Target: a cold-shock protein from Rhodobacterales.

Target sequence: MRAGQEVKPHPAILHGEIVELEPELGYGFLRADDGQEVYFQKDGLVTGAWADLAVGARLRFREQDGEKGPFAVDVAPAAA

Starting binder sequence: NEEEKYEKNVEENRDYLIELRFRRRRGLPPPDQEEFESRIRFLEEEIKKNPKLSKFKKILKKLKSYRKIFFGQ

Backbone model:
Amino acid sequence: MRAGQEVKPHPAILHGEIVELEPELGYGFLRADDGQEVYFQKDGLVTGAWADLAVGARLRFREQDGEKGPFAVDVAPAAA
Amino acid sequence: NEEEKYEKNVEENRDYLIELRFRRRRGLPPPDQEEFESRIRFLEEEIKKNPKLSKFKKILKKLKSYRKIFFGQ
């Protein structure tokens, strides 16, 4: 599924905490609950407001493999 | 146009910063120093022309931080 083709998001819904955020540049990093660091971008946020995000906030997301490493898609704040 | 060029350059350098962070976190070799330094020179020249390029300034600050980490200055 991952070799040589356009990568589709993994179906599992994952959770993590924002560990680095660059609000003006529109990207950040989260640490998923499994310990993996995953980058995310403003365009990947499907609910909630980008301006309300802060380091320490929890997100839910799906993971996608990319050239720079794993990144988050379908990103949303995790209410509880 | 100039706004599209600015934002495309911001996006490209943002992608480079993401790669640098993964390199640092994974203990990978430093990036090519000549390419790294040329990015700094480009940003410094553009900021000199237009000091209101705030995203370029933020990128430059982060690149200078990585320069200390990977090359000792």

All structures and effects on binding are computed predictions, presumably reasonable estimates but not measurements.

## Round 1

Swapping binder isoleucine 18 to valine and lysine 62 to alanine makes the modelled interaction much weaker, so the starting design remains the reference. The shorter Val18 still meets target Tyr27 and Tyr39 but misses Phe29 and Lys68, while Ala62 gives up salt bridges to target Glu20 and Glu22. Binder Asp15 and Phe22 also lose contacts. Either swap could be responsible.

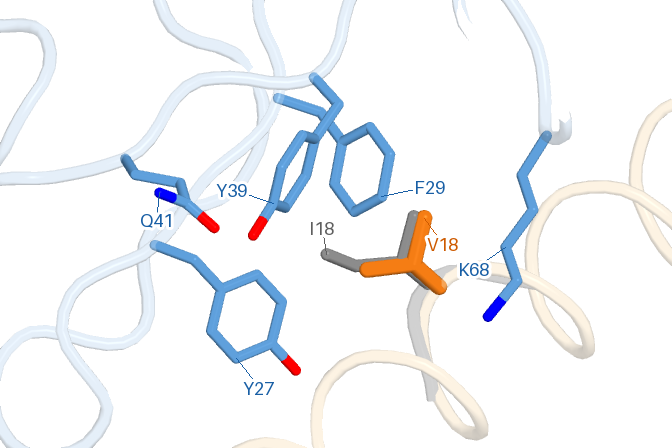
Isoleucine 18 to valine, with the old side chain gray, the new one orange, and target Tyr27, Phe29, Tyr39 and Lys68 blue. Dashes in these pictures mark polar contacts in a single prediction; a bond that most other predictions lack is treated as absent in the text.

## Round 2

Changing binder lysine 58 to methionine leaves the predicted interaction about the same and is not kept. Methionine lies against target Glu24 without lysine's salt bridge, and binder Ser54 and Lys55 lose touch with that glutamate, suggesting that these contacts contribute little.

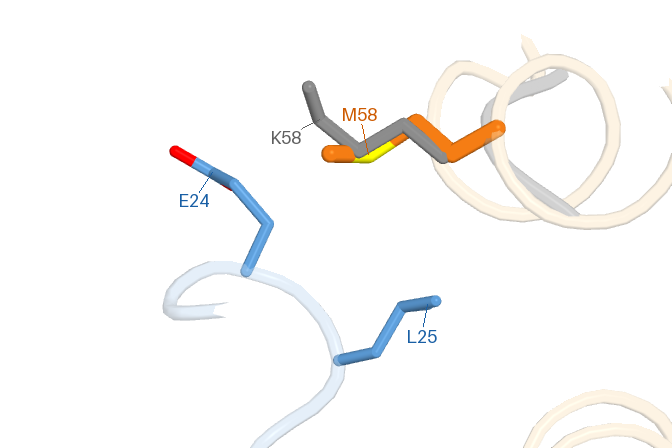
Lysine 58 to methionine, beside target Glu24 and Leu25.

## Round 3

The modelled interaction weakens sharply with binder arginine 26 to valine and serine 54 to methionine, and both are discarded. Arg26 grazes target Gly69 and Pro70, and Ser54 hydrogen-bonds to target Glu24; neither replacement holds a contact. Although binder Lys58 gains contacts, Phe22 comes away from target Phe29 and Tyr39, possibly the costlier change.

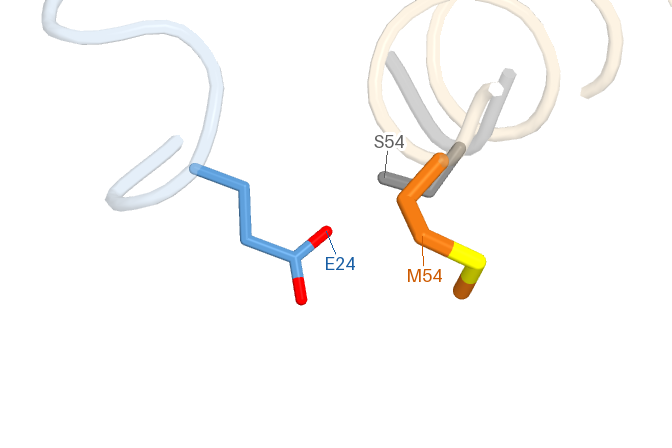
Serine 54 to methionine, near target Glu24.

## Round 4

Binder arginine 14 to histidine and isoleucine 59 to tyrosine greatly weaken the computed interaction and are dropped. In the reference, both original residues touch target Leu25, and Arg14 also meets target Tyr27. The variant cannot be placed reliably, so contacts cannot explain the loss.

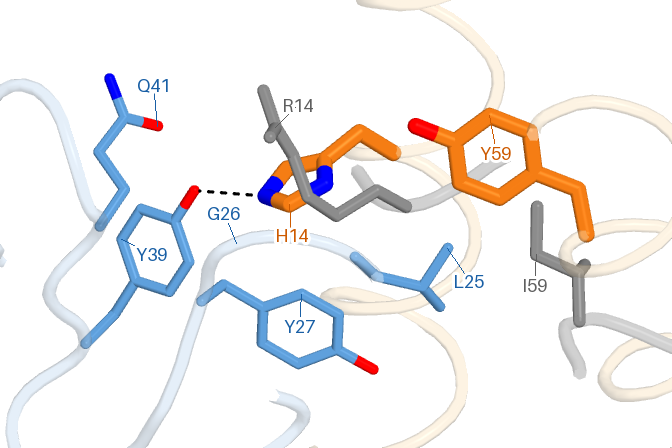
Arginine 14 to histidine and isoleucine 59 to tyrosine, with target Leu25, Tyr27 and Tyr39.

## Round 5

With binder arginine 25 to serine and leucine 53 to lysine, the modelled interaction gets stronger, and this design becomes the reference. Arg25 forms a salt bridge with target Glu37 but sits near the positive target Arg31, whereas serine only brushes Glu37. Relief of repulsion is a plausible cause, though the loop swap at 53 may contribute even without a lasting target contact.

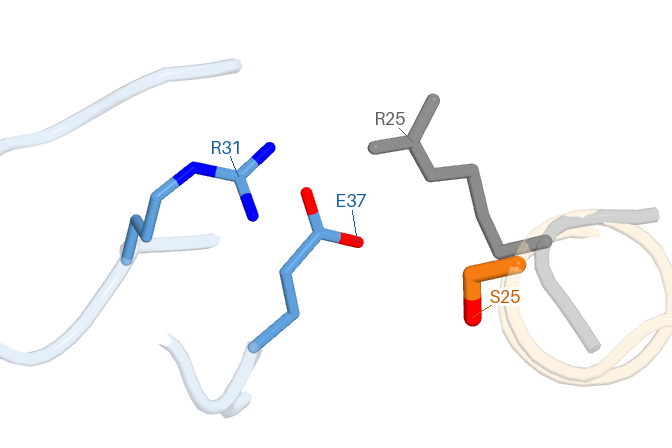
Arginine 25 to serine, near target Arg31 and Glu37.

## Round 6

Swapping binder arginine 21 to histidine and phenylalanine 22 to aspartate gives a far weaker predicted interaction, and the reference stands. His21 still rests on target Phe29 but replaces salt bridges to Glu20 and Glu37 with hydrogen bonds. Asp22 abandons the target patch that phenylalanine covers, comprising Phe29, Tyr39, Lys68, Gly69 and Pro70. A small charged group probably suits this largely nonpolar surface poorly.

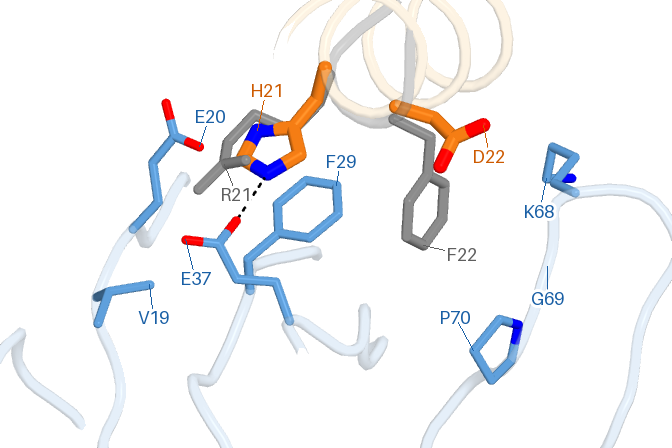
Arginine 21 to histidine and phenylalanine 22 to aspartate, with target Glu20, Phe29, Glu37 and Lys68.

## Round 7

Binder leucine 17 to proline and phenylalanine 22 to tyrosine weaken the modelled interaction severely and are rejected. Tyr22 loses the target's aromatic rings and only skims Lys68 and Pro70. Position 17 has little target contact either way, but proline may distort the first helix. New contacts from binder Arg14 and Arg21 evidently do not compensate.

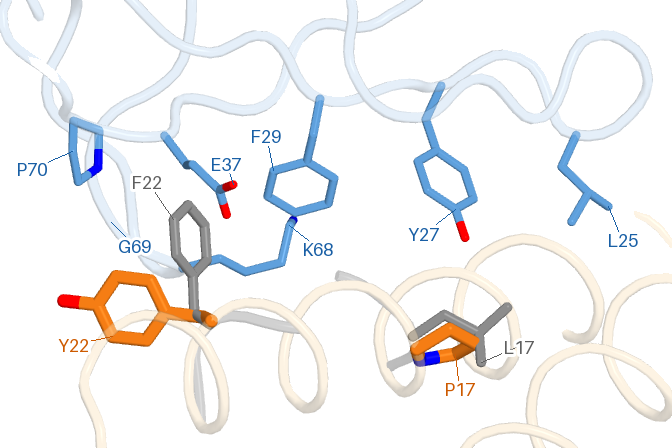
Leucine 17 to proline and phenylalanine 22 to tyrosine, with target Tyr27, Phe29, Lys68 and Pro70.

## Round 8

The computed interaction is essentially unchanged by binder valine 10 to isoleucine, so valine stays. It only grazes target Leu25 and isoleucine makes no persistent contact, consistent with a peripheral position.

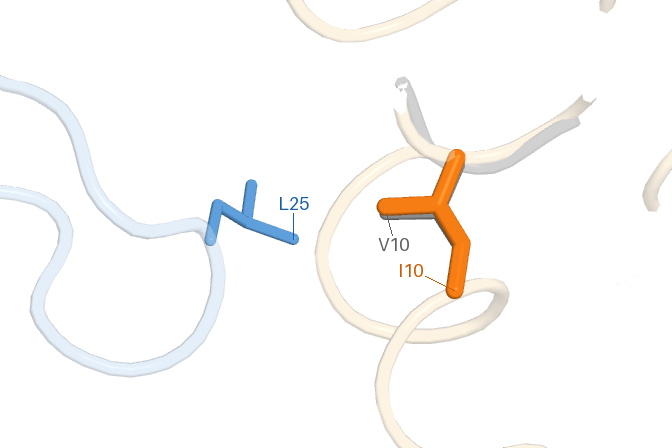
Valine 10 to isoleucine, near target Leu25.

## Round 9

Changing binder arginine 14 to alanine makes little difference to the modelled interaction and is not adopted. Alanine loses the hydrogen bond to the backbone of target Leu25 but still touches Tyr27, so the long charged side chain appears dispensable.

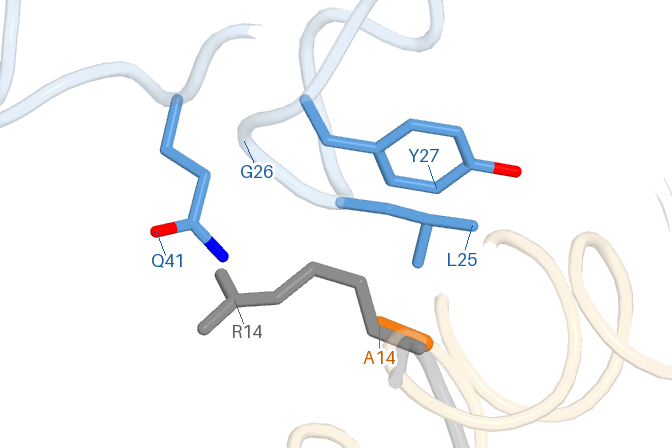
Arginine 14 to alanine, beside target Leu25 and Tyr27.

## Round 10

Together, binder phenylalanine 22 to serine and serine 25 to lysine make the predicted interaction much weaker, and neither is kept. Ser22 loses all of the ring's packing. Lys25 restores the salt bridge to target Glu37 but also returns a positive charge near target Arg31. Both swaps may be costly.

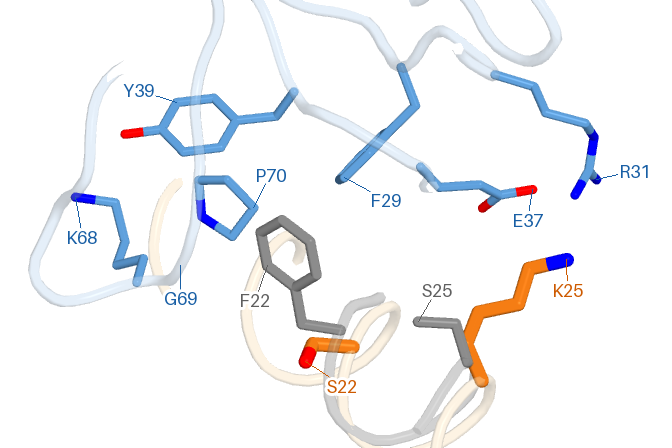
Phenylalanine 22 to serine and serine 25 to lysine, with target Phe29, Arg31, Glu37 and Tyr39.

## Round 11

The modelled interaction gets weaker with binder aspartate 15 to asparagine and phenylalanine 22 to lysine, leaving the reference in place. Neutral Asn15 loses the salt bridge to target Lys68, which also parts from binder Ile18. Lys22 misses target Gly69 and Pro70 but lies against Phe29 and Tyr39 and hydrogen-bonds to the Lys68 backbone. Its hydrocarbon stem may partly stand in for the ring.

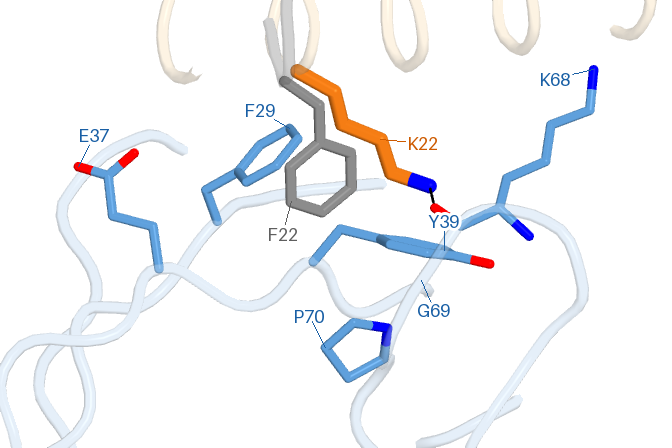
Phenylalanine 22 to lysine, with target Phe29, Tyr39, Lys68 and Pro70.

## Round 12

Swapping binder lysine 58 to arginine strengthens the modelled interaction and sets a new reference. Where lysine rests against target Glu24, arginine forms a salt bridge with target Glu22 and lies against Leu25. Binder Ser25 also gains a hydrogen bond to target Glu37. Since the charge is unchanged, arginine's reach and broad, flat tip probably account for the gain.

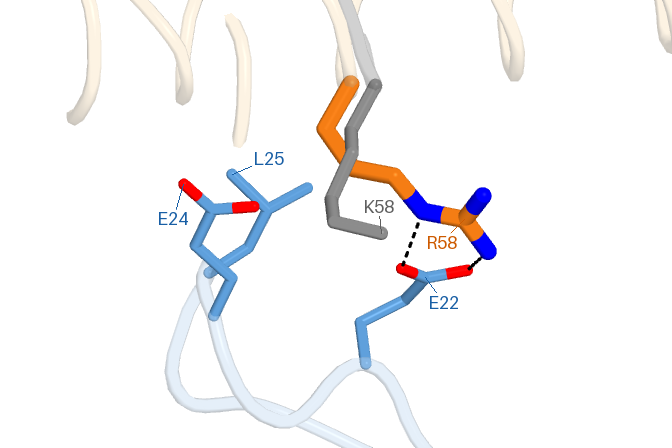
Lysine 58 to arginine, with target Glu22, Glu24 and Leu25.

## Round 13

On its own, binder isoleucine 18 to valine weakens the predicted interaction, so isoleucine stays. Valine keeps target Tyr27, Phe29 and Tyr39 but no longer reaches Lys68. Isoleucine's extra carbon seems to help fill this site.

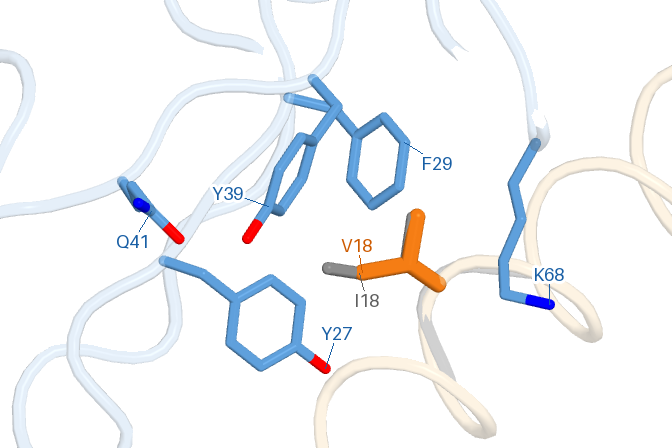
Isoleucine 18 to valine, among target Tyr27, Phe29, Tyr39 and Lys68.

## Round 14

Binder arginine 14 to phenylalanine and tyrosine 66 to histidine leave the computed interaction far weaker and are discarded. In the reference, Arg14 meets target Leu25 and Tyr27, while Tyr66 only brushes target Glu20. No dependable arrangement emerges for the variant, so the cause is unresolved. As in round 4, a ring at position 14 may fit poorly, but neither round tests one alone.

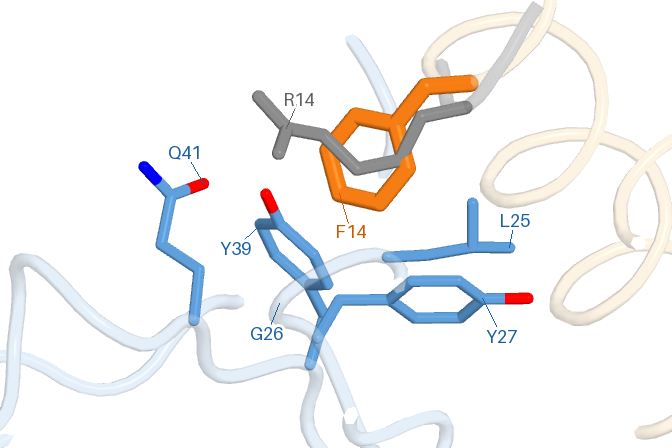
Arginine 14 to phenylalanine, with target Leu25, Tyr27 and Tyr39.

## Round 15

The modelled interaction holds steady with binder serine 25 to glutamine, and serine is retained. A hydrogen bond to target Glu37 gives way to packing against it, suggesting that either neutral polar side chain is acceptable.

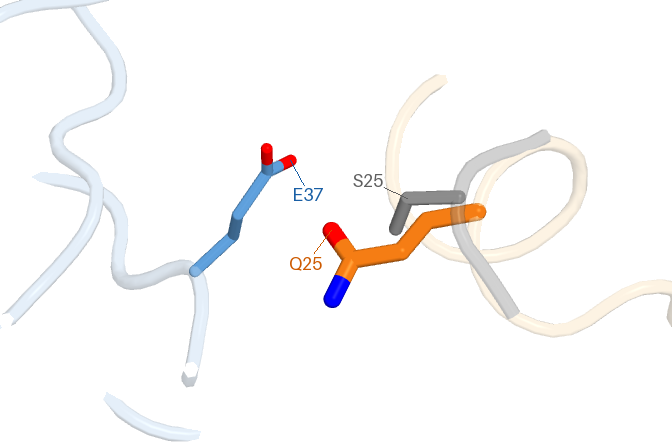
Serine 25 to glutamine, beside target Glu37.

## Round 16

Changing binder serine 54 to asparagine and lysine 55 to tryptophan greatly weakens the predicted interaction, and the pair is dropped. Asn54 loses the hydrogen bond to target Glu24. Trp55 bonds to that residue's backbone but forfeits lysine's packing against target Glu24 and Leu25. On the first helix, binder Phe22 leaves target Gly69 and Pro70, hinting that added bulk shifts the binder.

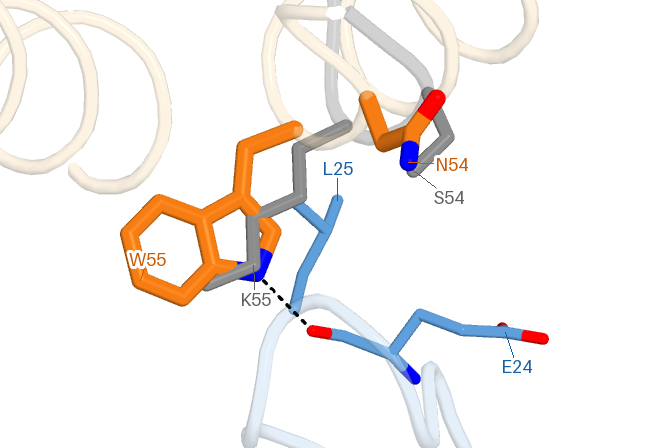
Serine 54 to asparagine and lysine 55 to tryptophan, with target Glu24 and Leu25.

## Round 17

With binder aspartate 15 to threonine and arginine 21 to isoleucine, the modelled interaction is much weaker, and the reference stands. The swaps remove the charges that pair Asp15 with target Lys68 and Arg21 with target Glu20 and Glu37. That is a plausible cause, but the variant's placement is too uncertain to show new contacts.

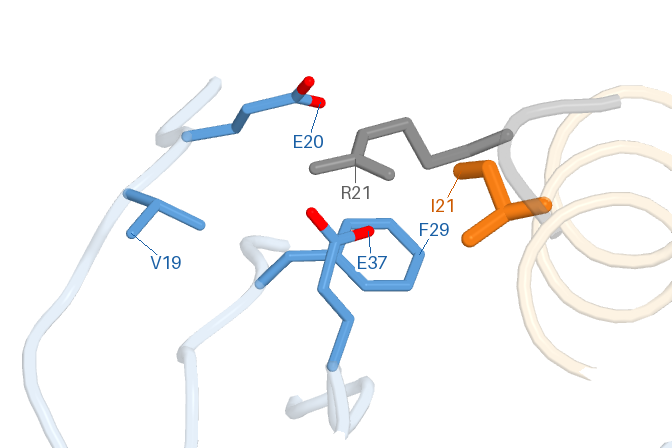
Arginine 21 to isoleucine, with target Glu20, Phe29 and Glu37.

## Round 18

Binder aspartate 15 to glutamate and lysine 55 to phenylalanine sharply weaken the computed interaction and are not kept. Glu15 preserves the salt bridge to target Lys68 and adds a hydrogen bond to Gln41, but Phe55 only skims target Glu24 and Leu25. Binder Ile18 also loses target Phe29, and binder Ser54 its hydrogen bond. The looser fit may outweigh the added bond.

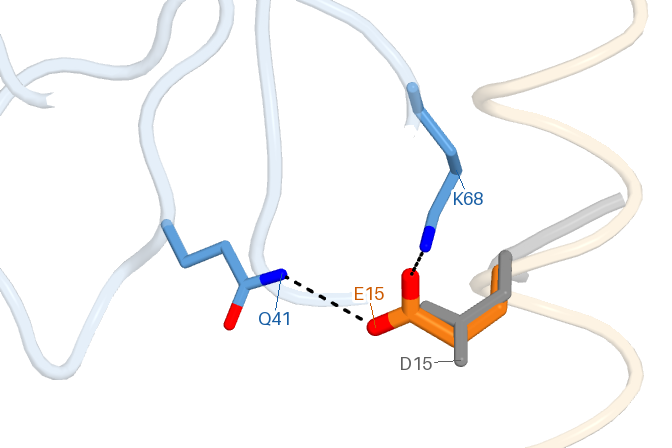
Aspartate 15 to glutamate, near target Gln41 and Lys68.

## Round 19

Swapping binder arginine 14 to valine and lysine 62 to leucine makes the modelled interaction stronger, and both are carried forward. Val14 keeps contact with target Tyr27 without the hydrogen bond to the Leu25 backbone. Leu62 still lies against target Glu22 but loses the salt bridges to Glu20 and Glu22. The contacts alone do not explain the gain; nonpolar side chains may be cheaper to bury here, though neither swap is tested separately.

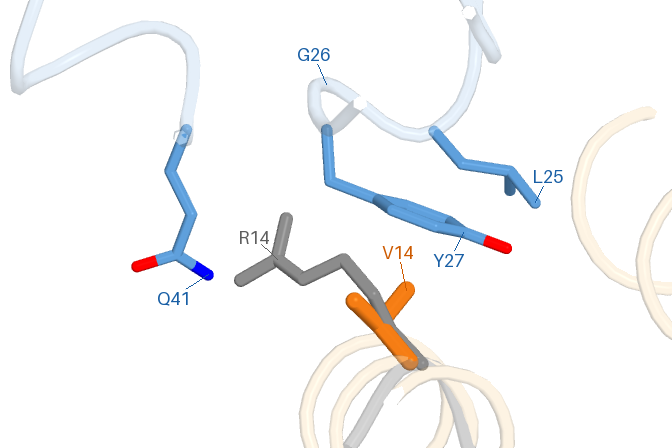
Arginine 14 to valine, beside target Leu25 and Tyr27.

## What the predictions favor

The round 19 design is the best overall, with a far stronger modelled interaction than the start. It carries arginine 14 to valine, arginine 25 to serine, leucine 53 to lysine, lysine 58 to arginine and lysine 62 to leucine.

Final binder sequence: NEEEKYEKNVEENVDYLIELRFRRSRGLPPPDQEEFESRIRFLEEEIKKNPKKSKFKRILKLLKSYRKIFFGQ

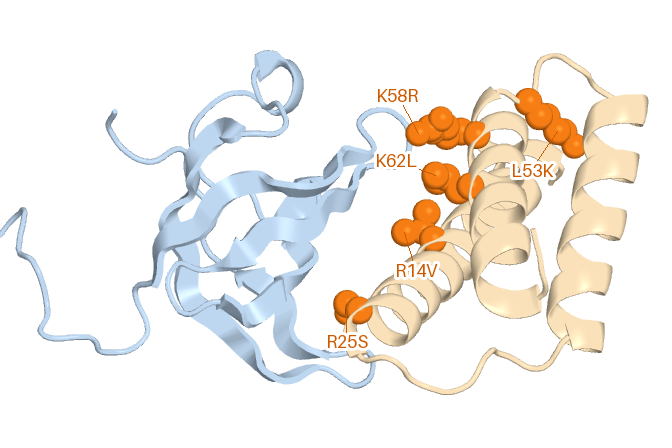
The final complex, with the target pale blue, the binder pale orange and side chains that differ from the start as orange spheres.

The predictions favor a hydrophobic center on the binder's first helix, with Ile18 and Phe22 together covering target Tyr27, Phe29 and Tyr39. Complementary charges flank it: binder Asp15 pairs with target Lys68, and binder Arg21 with target Glu20 and Glu37. A small nonpolar residue suffices at binder position 14, and a neutral polar one appears to suit position 25.

On the third helix, the predictions favor Arg58, which reaches target Glu22 and Leu25. Binder Ser54, Lys55, Ile59 and Leu62 complete the contact with target Glu22, Glu24 and Leu25, and position 62 need not be charged.

The clearest thing to avoid is shortening binder Ile18. Weaker modelled interactions also accompany replacing binder Phe22 or Arg21, placing rings at 14 or 55, putting proline in the first helix and restoring a positive charge at 25, although these cautions all rest on paired swaps.